FliJ is a small coiled-coil protein of the bacterial flagellar export apparatus, and the version targeted here came from Betaproteobacteria. The binding site lay across two helical stretches, where aromatic and aliphatic side chains were bordered by charged and polar ones.

Target sequence: MTRPAQQLDPVIELAERRRDEALAECARQQQAQRQAQEQMDQLSSYADEASRRFAERGAVGVNVALLMNHRQFMAKLEHAMDFQQGVLADHARRVDQAQAAVVDAERELASLRKYAARQMEAWQQKLQRREQKHTDEMAQNIHRRRLENDSSFQPMSSS

Starting design, an 82-residue minibinder: SKEEIKKAQELTMIHFLIRPAALWAKFKKKGLDPDLVPDVLEKGIGEMTEAAQEGDDEKFAEAAKKLQKDHEELLEKAKAAN

Modelled complex:
């Protein structure tokens, strides 16, 4: 009864592990992408806050040193946001790749499971036909044996 | 080489700007003074930039160490605030 499943179980188990590994990798890449996006959002908020703080200082008066420090800091923030945009693009590519790997692993597993189910069903049908033939043969033997006993002298040992 | 050092210094400043982004949001959420984070960062980046413009690598490293220490102090302040 287990011959088709016994041959296919190791292959299906390997495919299940590969599917689970792909899912885990995809989750890791998506988390890294979310963290990188949160950093970008916080950098953008930082730039807005720095601009607002400088405007408040300007309302009271600003000297050349404060203006130069502000311009320099904003340039560094813009550079950091440009760097982070490149990080986000890389994460987007890695997430796409991980998602494609999940799809591929799920397709492979589904194909193997369908094949195994068909093999098991075919084997069960063969077994059912063998059992029906055996039952039919037993009925014929009982019927034949009854006719033989009716037509000949038989002691109790025939029972 | 001097060019490699300048590139490494620029990346260092970028990483200091990216690393505390979550800290600013945490200060606002916990009701701490939100100006503490940008004040520390603006001063530290300014000192590092000045040192890089002067070509003073030791002054740059000292400013980076100080900013790292200040960042760690802000992290501890955020952790202590519940």
């Amino acid at each position: 009864m287990t011959r088709p499943a016994q041959q296919l179980d190791p292959v299906i188990e390997l495919a299940e592990r590969r599917r689970d590994e792909a899912l885990a990798e995809c989750a890791r890449q998506q988390q890294a992408q979310r963290q990188a996006q949160e950093q970008m959002d916080q950098l953008s908020s930082y730039a807005d806050e720095a601009s607002r703080r400088f405007a408040e200082r300007g309302a009271v008066g600003v000297n050349v040193a404060l203006l130069m420090n502000h311009r320099q800091f904003m340039a560094k923030l813009e550079h950091a946001m440009d760097f982070q945009q490149g990080v986000l693009a890389d994460h987007a590519r890695r997430v796409d790749q991980a998602q494609a790997a999940v799809v591929d692993a799920e397709r492979e597993l589904a194909s193997l499971r369908k094949y195994a189910a068909r093999q098991m069903e075919a084997w069960q049908q063969k077994l059912q036909r063998r059992e029906q033939k055996h039952t039919d043969e037993m009925a014929q033997n009982i019927h034949r044996r009854r006719l033989e006993n009716d037509s000949s002298f038989q002691p109790m040992s025939s029972s | 080489s001097k060019e490699e050092i300048k590139k490494a210094q620029e990346l260092t400043m970028i990483h200091f700007l990216i690393r505390p982004a979550a800290l600013w949001a945490k200060f606002k959420k916990k009701g701490l003074d939100p100006d503490l984070v940008p004040d520390v960062l603006e001063k530290g980046i300014g000192e590092m930039t000045e040192a890089a413009q002067e070509g003073d690598d030791e002054k740059f490293a000292e400013a980076a160490k100080k900013l790292q220490k200040d960042h760690e102090e802000l992290l501890e302040k955020a952790k202590a605030a519940n």

Binder helix 1 laid Ile14 and Leu17 against the target stretch from Phe73 to Phe83, while helix 2 faced target Tyr46, Arg53 and Phe73. Each mutant was made from, and compared with, the working design, meaning the best one so far. All structures and effects came from computed predictions of the interface, not from measurements.

## Mutant 1: position 38

P38M was predicted to stabilize the complex. Pro38, in binder helix 2, had rested on target Tyr46 and Arg53. Methionine kept both contacts and also reached target Glu49 and Ala50, suggesting that its long, flexible side chain filled space that proline left open. This mutant became the working design.

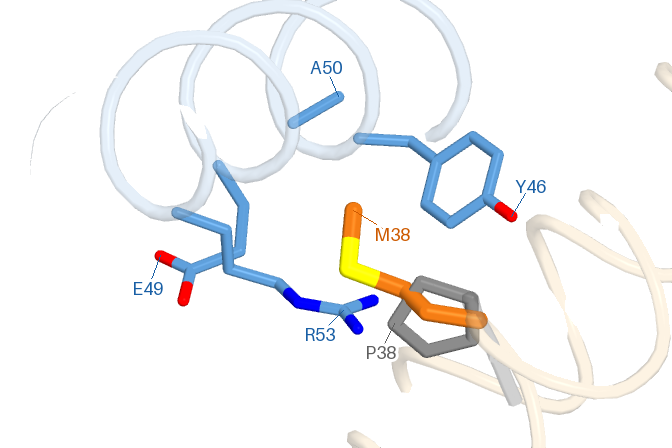
P38M, with the old side chain in gray, the new one in orange, and target Tyr46, Glu49, Ala50 and Arg53 in blue. Only one of the repeated predictions is pictured each time, with dashes for its possible hydrogen bonds; the description keeps to bonds found in a majority of the models.

## Mutant 2: positions 11, 13 and 38

L11F/M13Q/M38G was expected to be a weaker binder and was set aside. Binder Leu11 had touched target Phe83, and binder Met13 target Lys76. The mutant could not be placed reliably on FliJ. Stripping away the Met38 side chain was a plausible cause, although the other substitutions may have contributed.

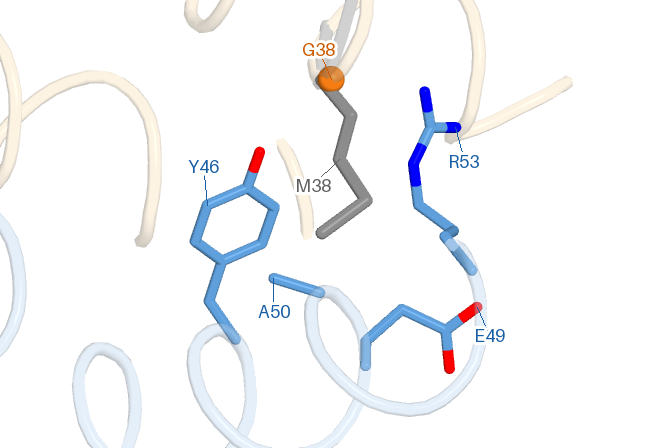
M38G beside target Tyr46, Glu49, Ala50 and Arg53.

## Mutant 3: positions 10 and 42

E10S/E42D was predicted to destabilize the complex greatly and was dropped. Binder Glu10 had formed a salt bridge with target Lys76 and a hydrogen bond to His79, while binder Glu42 had paired with target Arg53 and Arg57. No dependable binding mode emerged. Serine lacks the charge and aspartate has less reach, so either could have broken these pairings.

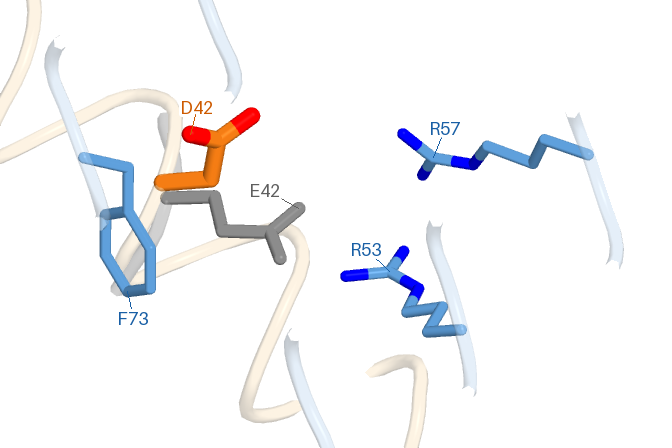
E42D with target Arg53, Arg57 and Phe73.

## Mutant 4: positions 22 and 38

A much weaker binder was expected from A22G/M38K, which was not kept. Its position on the target was uncertain. Binder Ala22 had only grazed target Gln42, but glycine can loosen a helix. Lysine at binder position 38 would bring positive charge close to target Arg53, where methionine had supplied neutral packing.

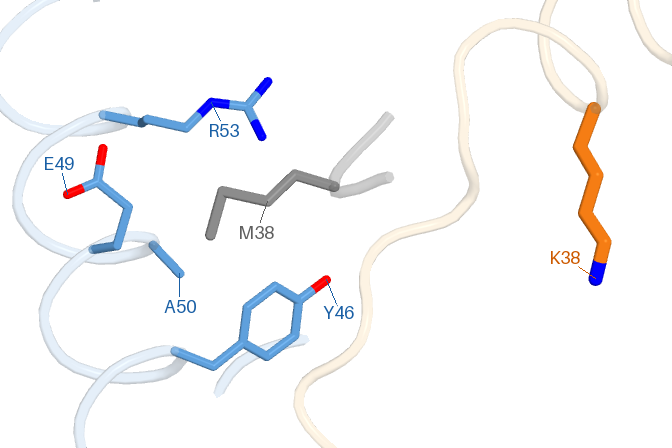
M38K laid onto the earlier design's pose, with target Tyr46, Glu49, Ala50 and Arg53.

## Mutant 5: position 39

D39R left the predicted stability about the same and was not adopted. Binder Asp39 had made a salt bridge with target Arg53, which the new arginine only brushed. That bridge appeared dispensable, perhaps because binder Asp35 and Glu42 also paired with the same residue.

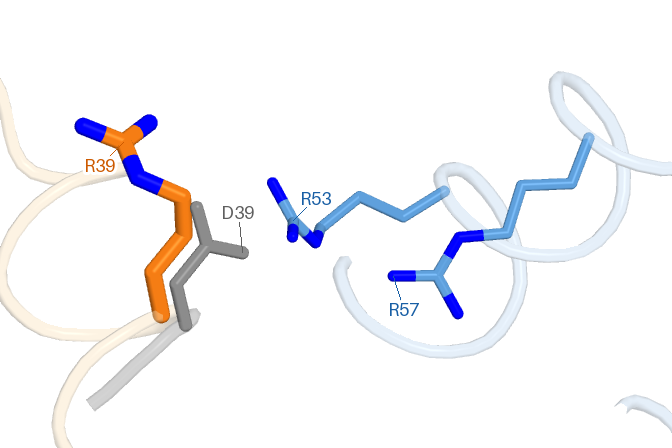
D39R near target Arg53 and Arg57.

## Mutant 6: positions 24 and 45

W24Y/I45L was predicted to destabilize the complex severely and was discarded. Binder Trp24 had covered target Ser45, Tyr46 and Glu49, and binder Ile45 had sat against target Phe73 and Lys76. Although both substitutions were conservative, the mutant had no well-defined placement. A smaller ring, altered branching or both may have spoiled the fit.

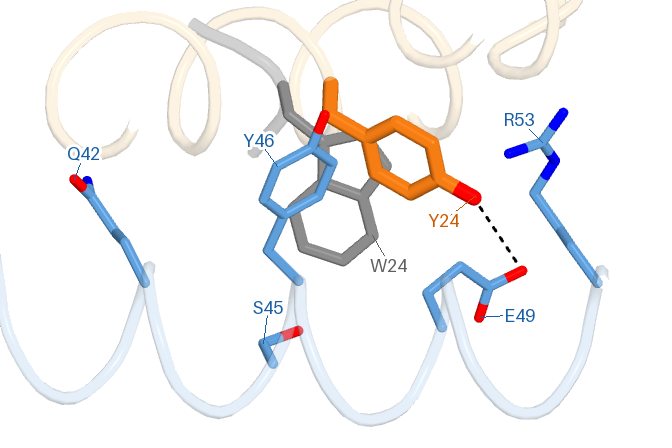
W24Y with target Gln42, Ser45, Tyr46, Glu49 and Arg53.

## Mutant 7: positions 17, 18 and 35

L17W/I18H/D35V was expected to be a far weaker binder, so the working design stood. Binder Leu17 had nestled among target Phe73, Lys76, Leu77 and Ala80. Binder Ile18 had touched target Gln39, and binder Asp35 had paired with target Arg53. Without a trustworthy model of the mutant complex, possible crowding by tryptophan could not be separated from the added polarity of histidine or the lost charge.

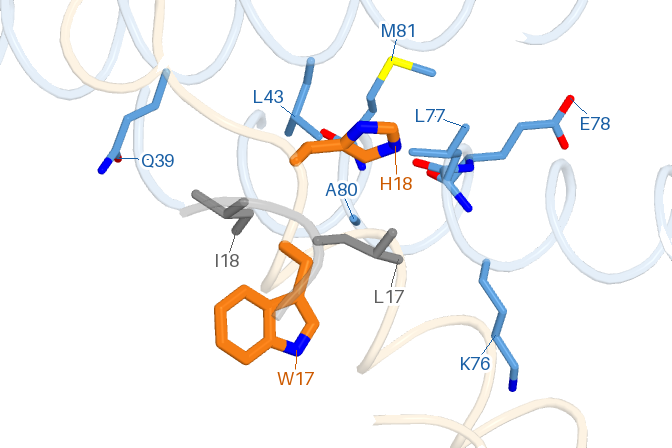
L17W and I18H laid onto the earlier design's pose, with target residues including Gln39, Leu43, Lys76, Leu77 and Ala80.

## Mutant 8: position 17

L17D was predicted to destabilize the complex sharply and was rejected. No convincing arrangement of the two chains remained. This single substitution isolated binder Leu17 as important. A carboxylate among target Phe73, Leu77 and Ala80 would probably pay heavily for shedding water while replacing little of leucine's hydrophobic contact.

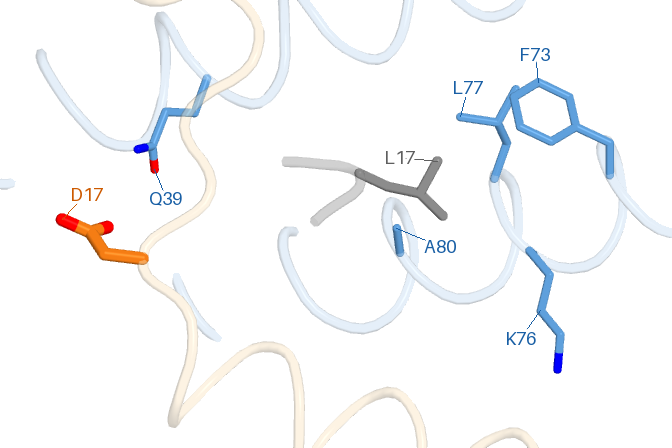
L17D laid onto the earlier design's pose, with target Gln39, Phe73, Lys76, Leu77 and Ala80.

## Mutant 9: positions 26 and 34

K26Q/P34I was expected to be a stronger binder and became the working design. Binder position 26 had no lasting target contact before or after, whereas Ile34 reached target Glu49 as proline had not. Elsewhere, binder Met38 traded target Glu49 for Phe73, binder Leu17 gained a backbone hydrogen bond to target Tyr46, and binder Glu42 gained a hydrogen bond to target His70. The added packing at position 34 may have helped, but neither substitution was tested alone.

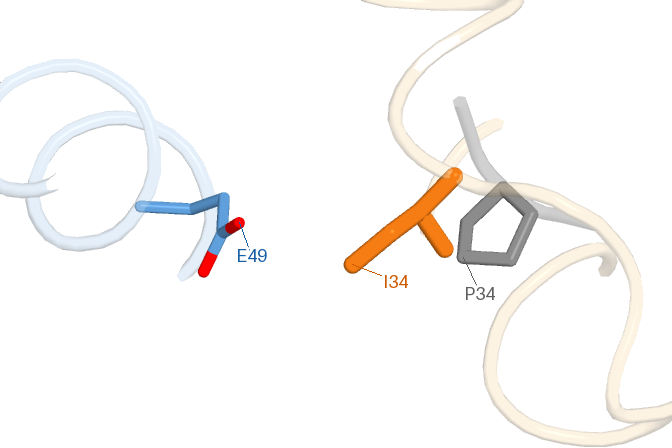
P34I next to target Glu49.

## Mutant 10: positions 17 and 21

For L17W/A21Q, the prediction was a greatly destabilized complex, and the mutant was dropped. Binder Ala21 had fitted against target Gln42, Leu43 and Tyr46, one helical turn from binder Leu17. The mutant's orientation was unresolved. Both substitutions enlarged closely packed side chains, making overcrowding a reasonable inference.

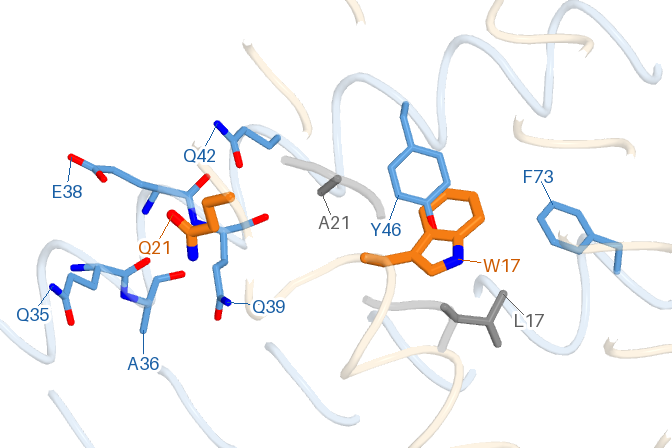
L17W/A21Q laid onto the earlier design's pose, with target residues including Gln39, Gln42, Tyr46 and Phe73.

## Mutant 11: positions 38 and 53

M38R/Q53K was expected to be a much weaker binder and was not retained. Binder position 53 only skimmed target Gln72 in either form. At binder position 38, packing against target Tyr46, Ala50, Arg53 and Phe73 gave way to a positive charge near target Arg57. Binder Glu42 also lost its salt bridge to target Arg53. As with the earlier lysine, repulsion was a likely contributor, though neither substitution was made alone.

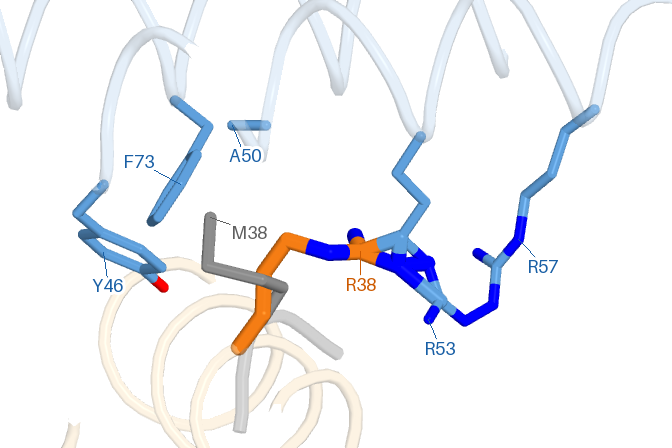
M38R among target Tyr46, Ala50, Arg53, Arg57 and Phe73.

## Mutant 12: positions 14 and 17

I14S/L17I was predicted to destabilize the complex greatly and was set aside. Binder Ile14 had lain against target His79, Ala80 and Phe83, next to the patch occupied by binder Leu17. No reliable complex was obtained. Serine removed hydrophobic surface, while isoleucine moved a branch closer to the backbone, and this mutant alone could not distinguish their effects.

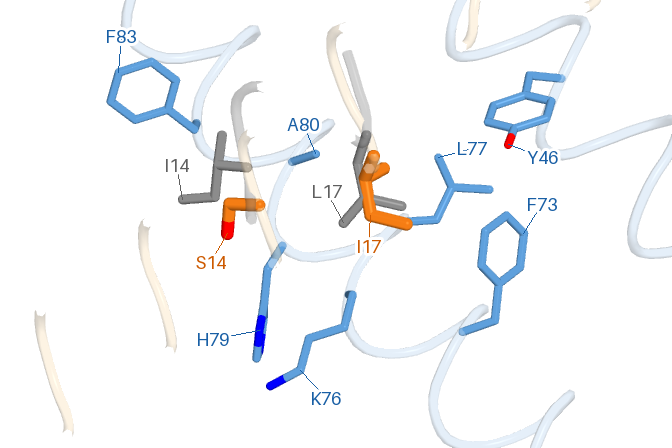
I14S/L17I with target residues including Phe73, Leu77, His79, Ala80 and Phe83.

## Mutant 13: positions 5, 7 and 57

A stronger binder was expected from I5V/K7A/D57N, and all three substitutions were carried forward. None of these positions, in binder helices 1 and 3, held a steady target contact before or after. Binder Leu17 switched its backbone hydrogen bond from target Tyr46 to Gln42. Binder Ile18 gained a backbone hydrogen bond to target Gln42 and contact with Leu43, while binder Ala21 lost touch with both. Helix 1 may have settled differently, but the contacts gave no direct explanation.

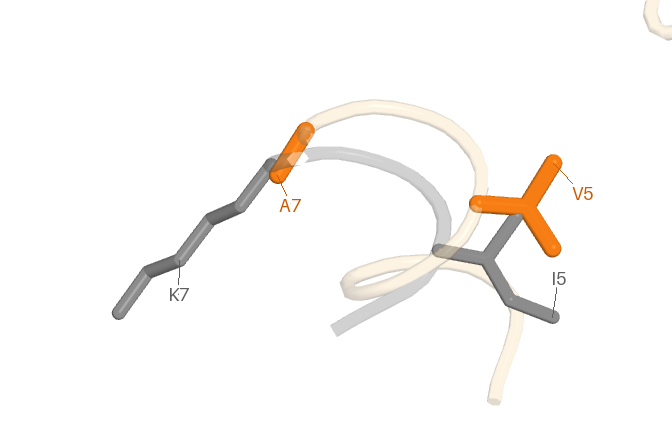
I5V and K7A, with no target residue close enough to be drawn.

## Mutant 14: position 59

K59R made no appreciable difference to predicted binding and was not kept. The substitution preserved a positive charge in binder helix 3, and neither side chain engaged the target consistently.

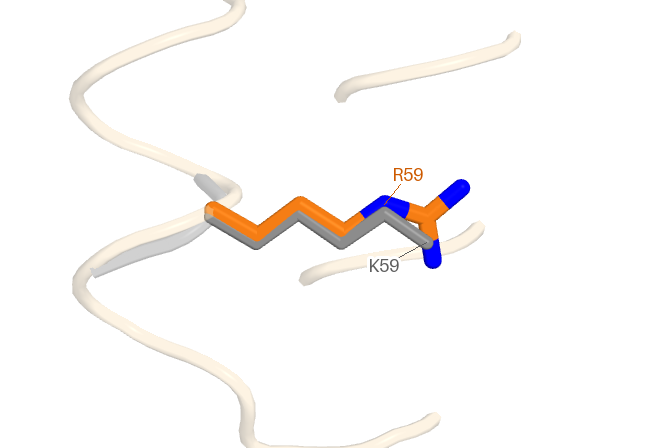
K59R, with no target residue near enough to appear.

## Mutant 15: position 14

I14S was expected to bind about as well as the working design, which stayed unchanged. Serine kept contact with target Ala80 but lost His79 and Phe83, while binder Ile18 gained contact with target Ala80, possibly compensating. This tolerance pointed to L17I as the likelier problem in mutant 12, although the surrounding sequence had since changed.

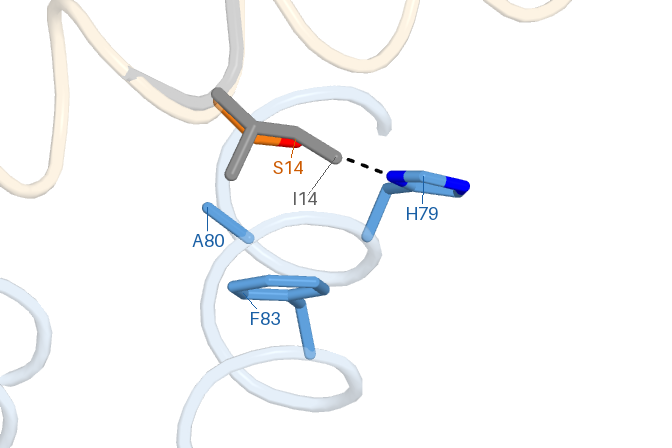
I14S facing target His79, Ala80 and Phe83.

## Mutant 16: position 18

I18Q was predicted to destabilize the complex and was rejected. Binder Ile18 had contacted target Gln39, Leu43, Phe83 and Gln84. Glutamine instead made a backbone hydrogen bond with target Gln39 and a hydrogen bond to Gln84. These polar interactions, which compete with water, apparently did not repay the lost packing.

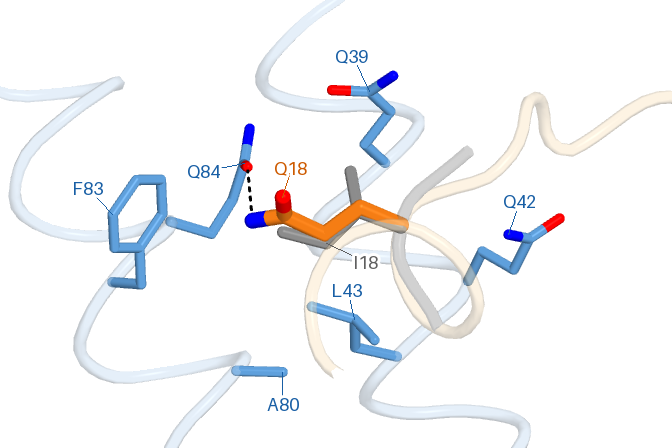
I18Q with target Gln39, Gln42, Leu43, Ala80, Phe83 and Gln84.

## Mutant 17: position 45

I45F was expected to be a far weaker binder and was discarded. Phenylalanine still touched target Phe73 and Lys76. However, binder Met13 lost target Lys76, and binder Leu17 and Ile18 lost their backbone hydrogen bonds to target Gln42. The bulky ring may have shifted the binder, at a cost that new contacts from binder Ala21 and Asp39 did not offset.

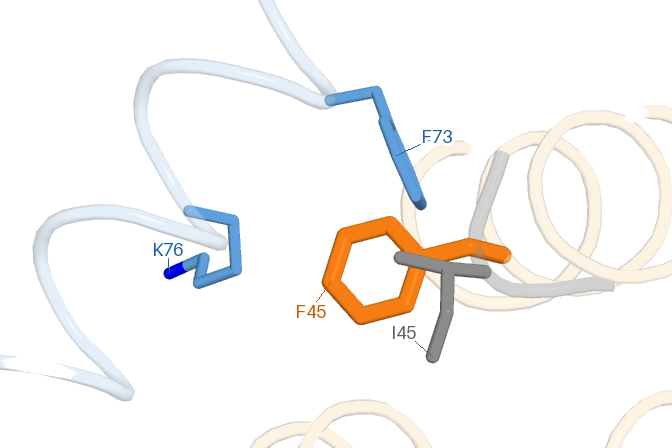
I45F against target Phe73 and Lys76.

## Mutant 18: position 20

P20M was predicted to stabilize the complex and was adopted. Binder Pro20 had lightly touched target Gln42 and Tyr46, and methionine made no persistent contact. Nearby, binder Ala21 gained target Leu43 and Tyr46, and binder Ala25 reached target Gln42. The backbone hydrogen bonds to that glutamine disappeared, as did binder Ile18's contact with target Phe83. The benefit was probably indirect, since replacing proline can make a helix more regular.

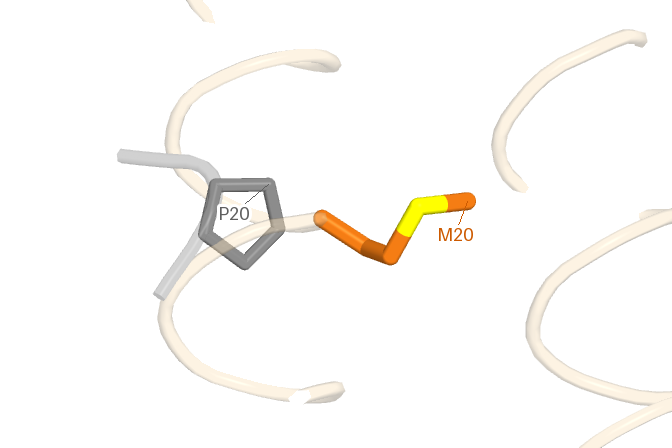
P20M, with the old binder laid onto the new pose and no target residue close enough to be drawn.

## The resulting design

Mutant 18 was the best overall and was expected to be a far stronger binder than the starting design. It carried I5V/K7A/P20M/K26Q/P34I/P38M/D57N.

Final sequence: SKEEVKAAQELTMIHFLIRMAALWAQFKKKGLDIDLVMDVLEKGIGEMTEAAQEGDNEKFAEAAKKLQKDHEELLEKAKAAN

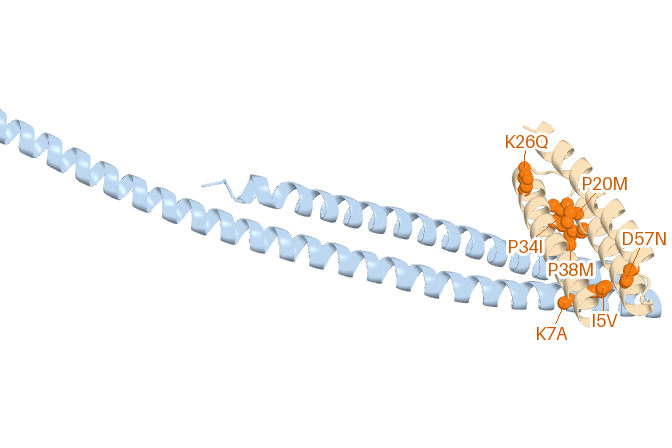
The whole final complex, with the target in pale blue, the binder in pale orange and side chains that differ from the start as orange spheres.

The predictions favored a closely fitted hydrophobic center. On the binder, this meant leucine at 17 against target Phe73, Leu77 and Ala80, a nonpolar residue at 18 near target Leu43, methionine at 38 against target Tyr46 and Ala50, and isoleucine at 45 on target Phe73. The binder's small Ala21, broad Trp24 and aliphatic Leu41 completed the packing around target Tyr46, although none was varied alone. At the edges, the favored designs kept glutamates at binder positions 10 and 42, paired with target Lys76 and Arg53. Every mutant that replaced a helical proline, at 20, 34 or 38, was predicted to improve, while binder positions 14, 39 and 59 tolerated the changes tried alone.

The predictions argued most directly against a negative charge at binder position 17, a polar side chain at 18 and an aromatic ring at 45. Combined substitutions also suggested avoiding positive charge at 38, extra bulk at 17 or 21, altered branching at 17, and shorter replacements for the two glutamates.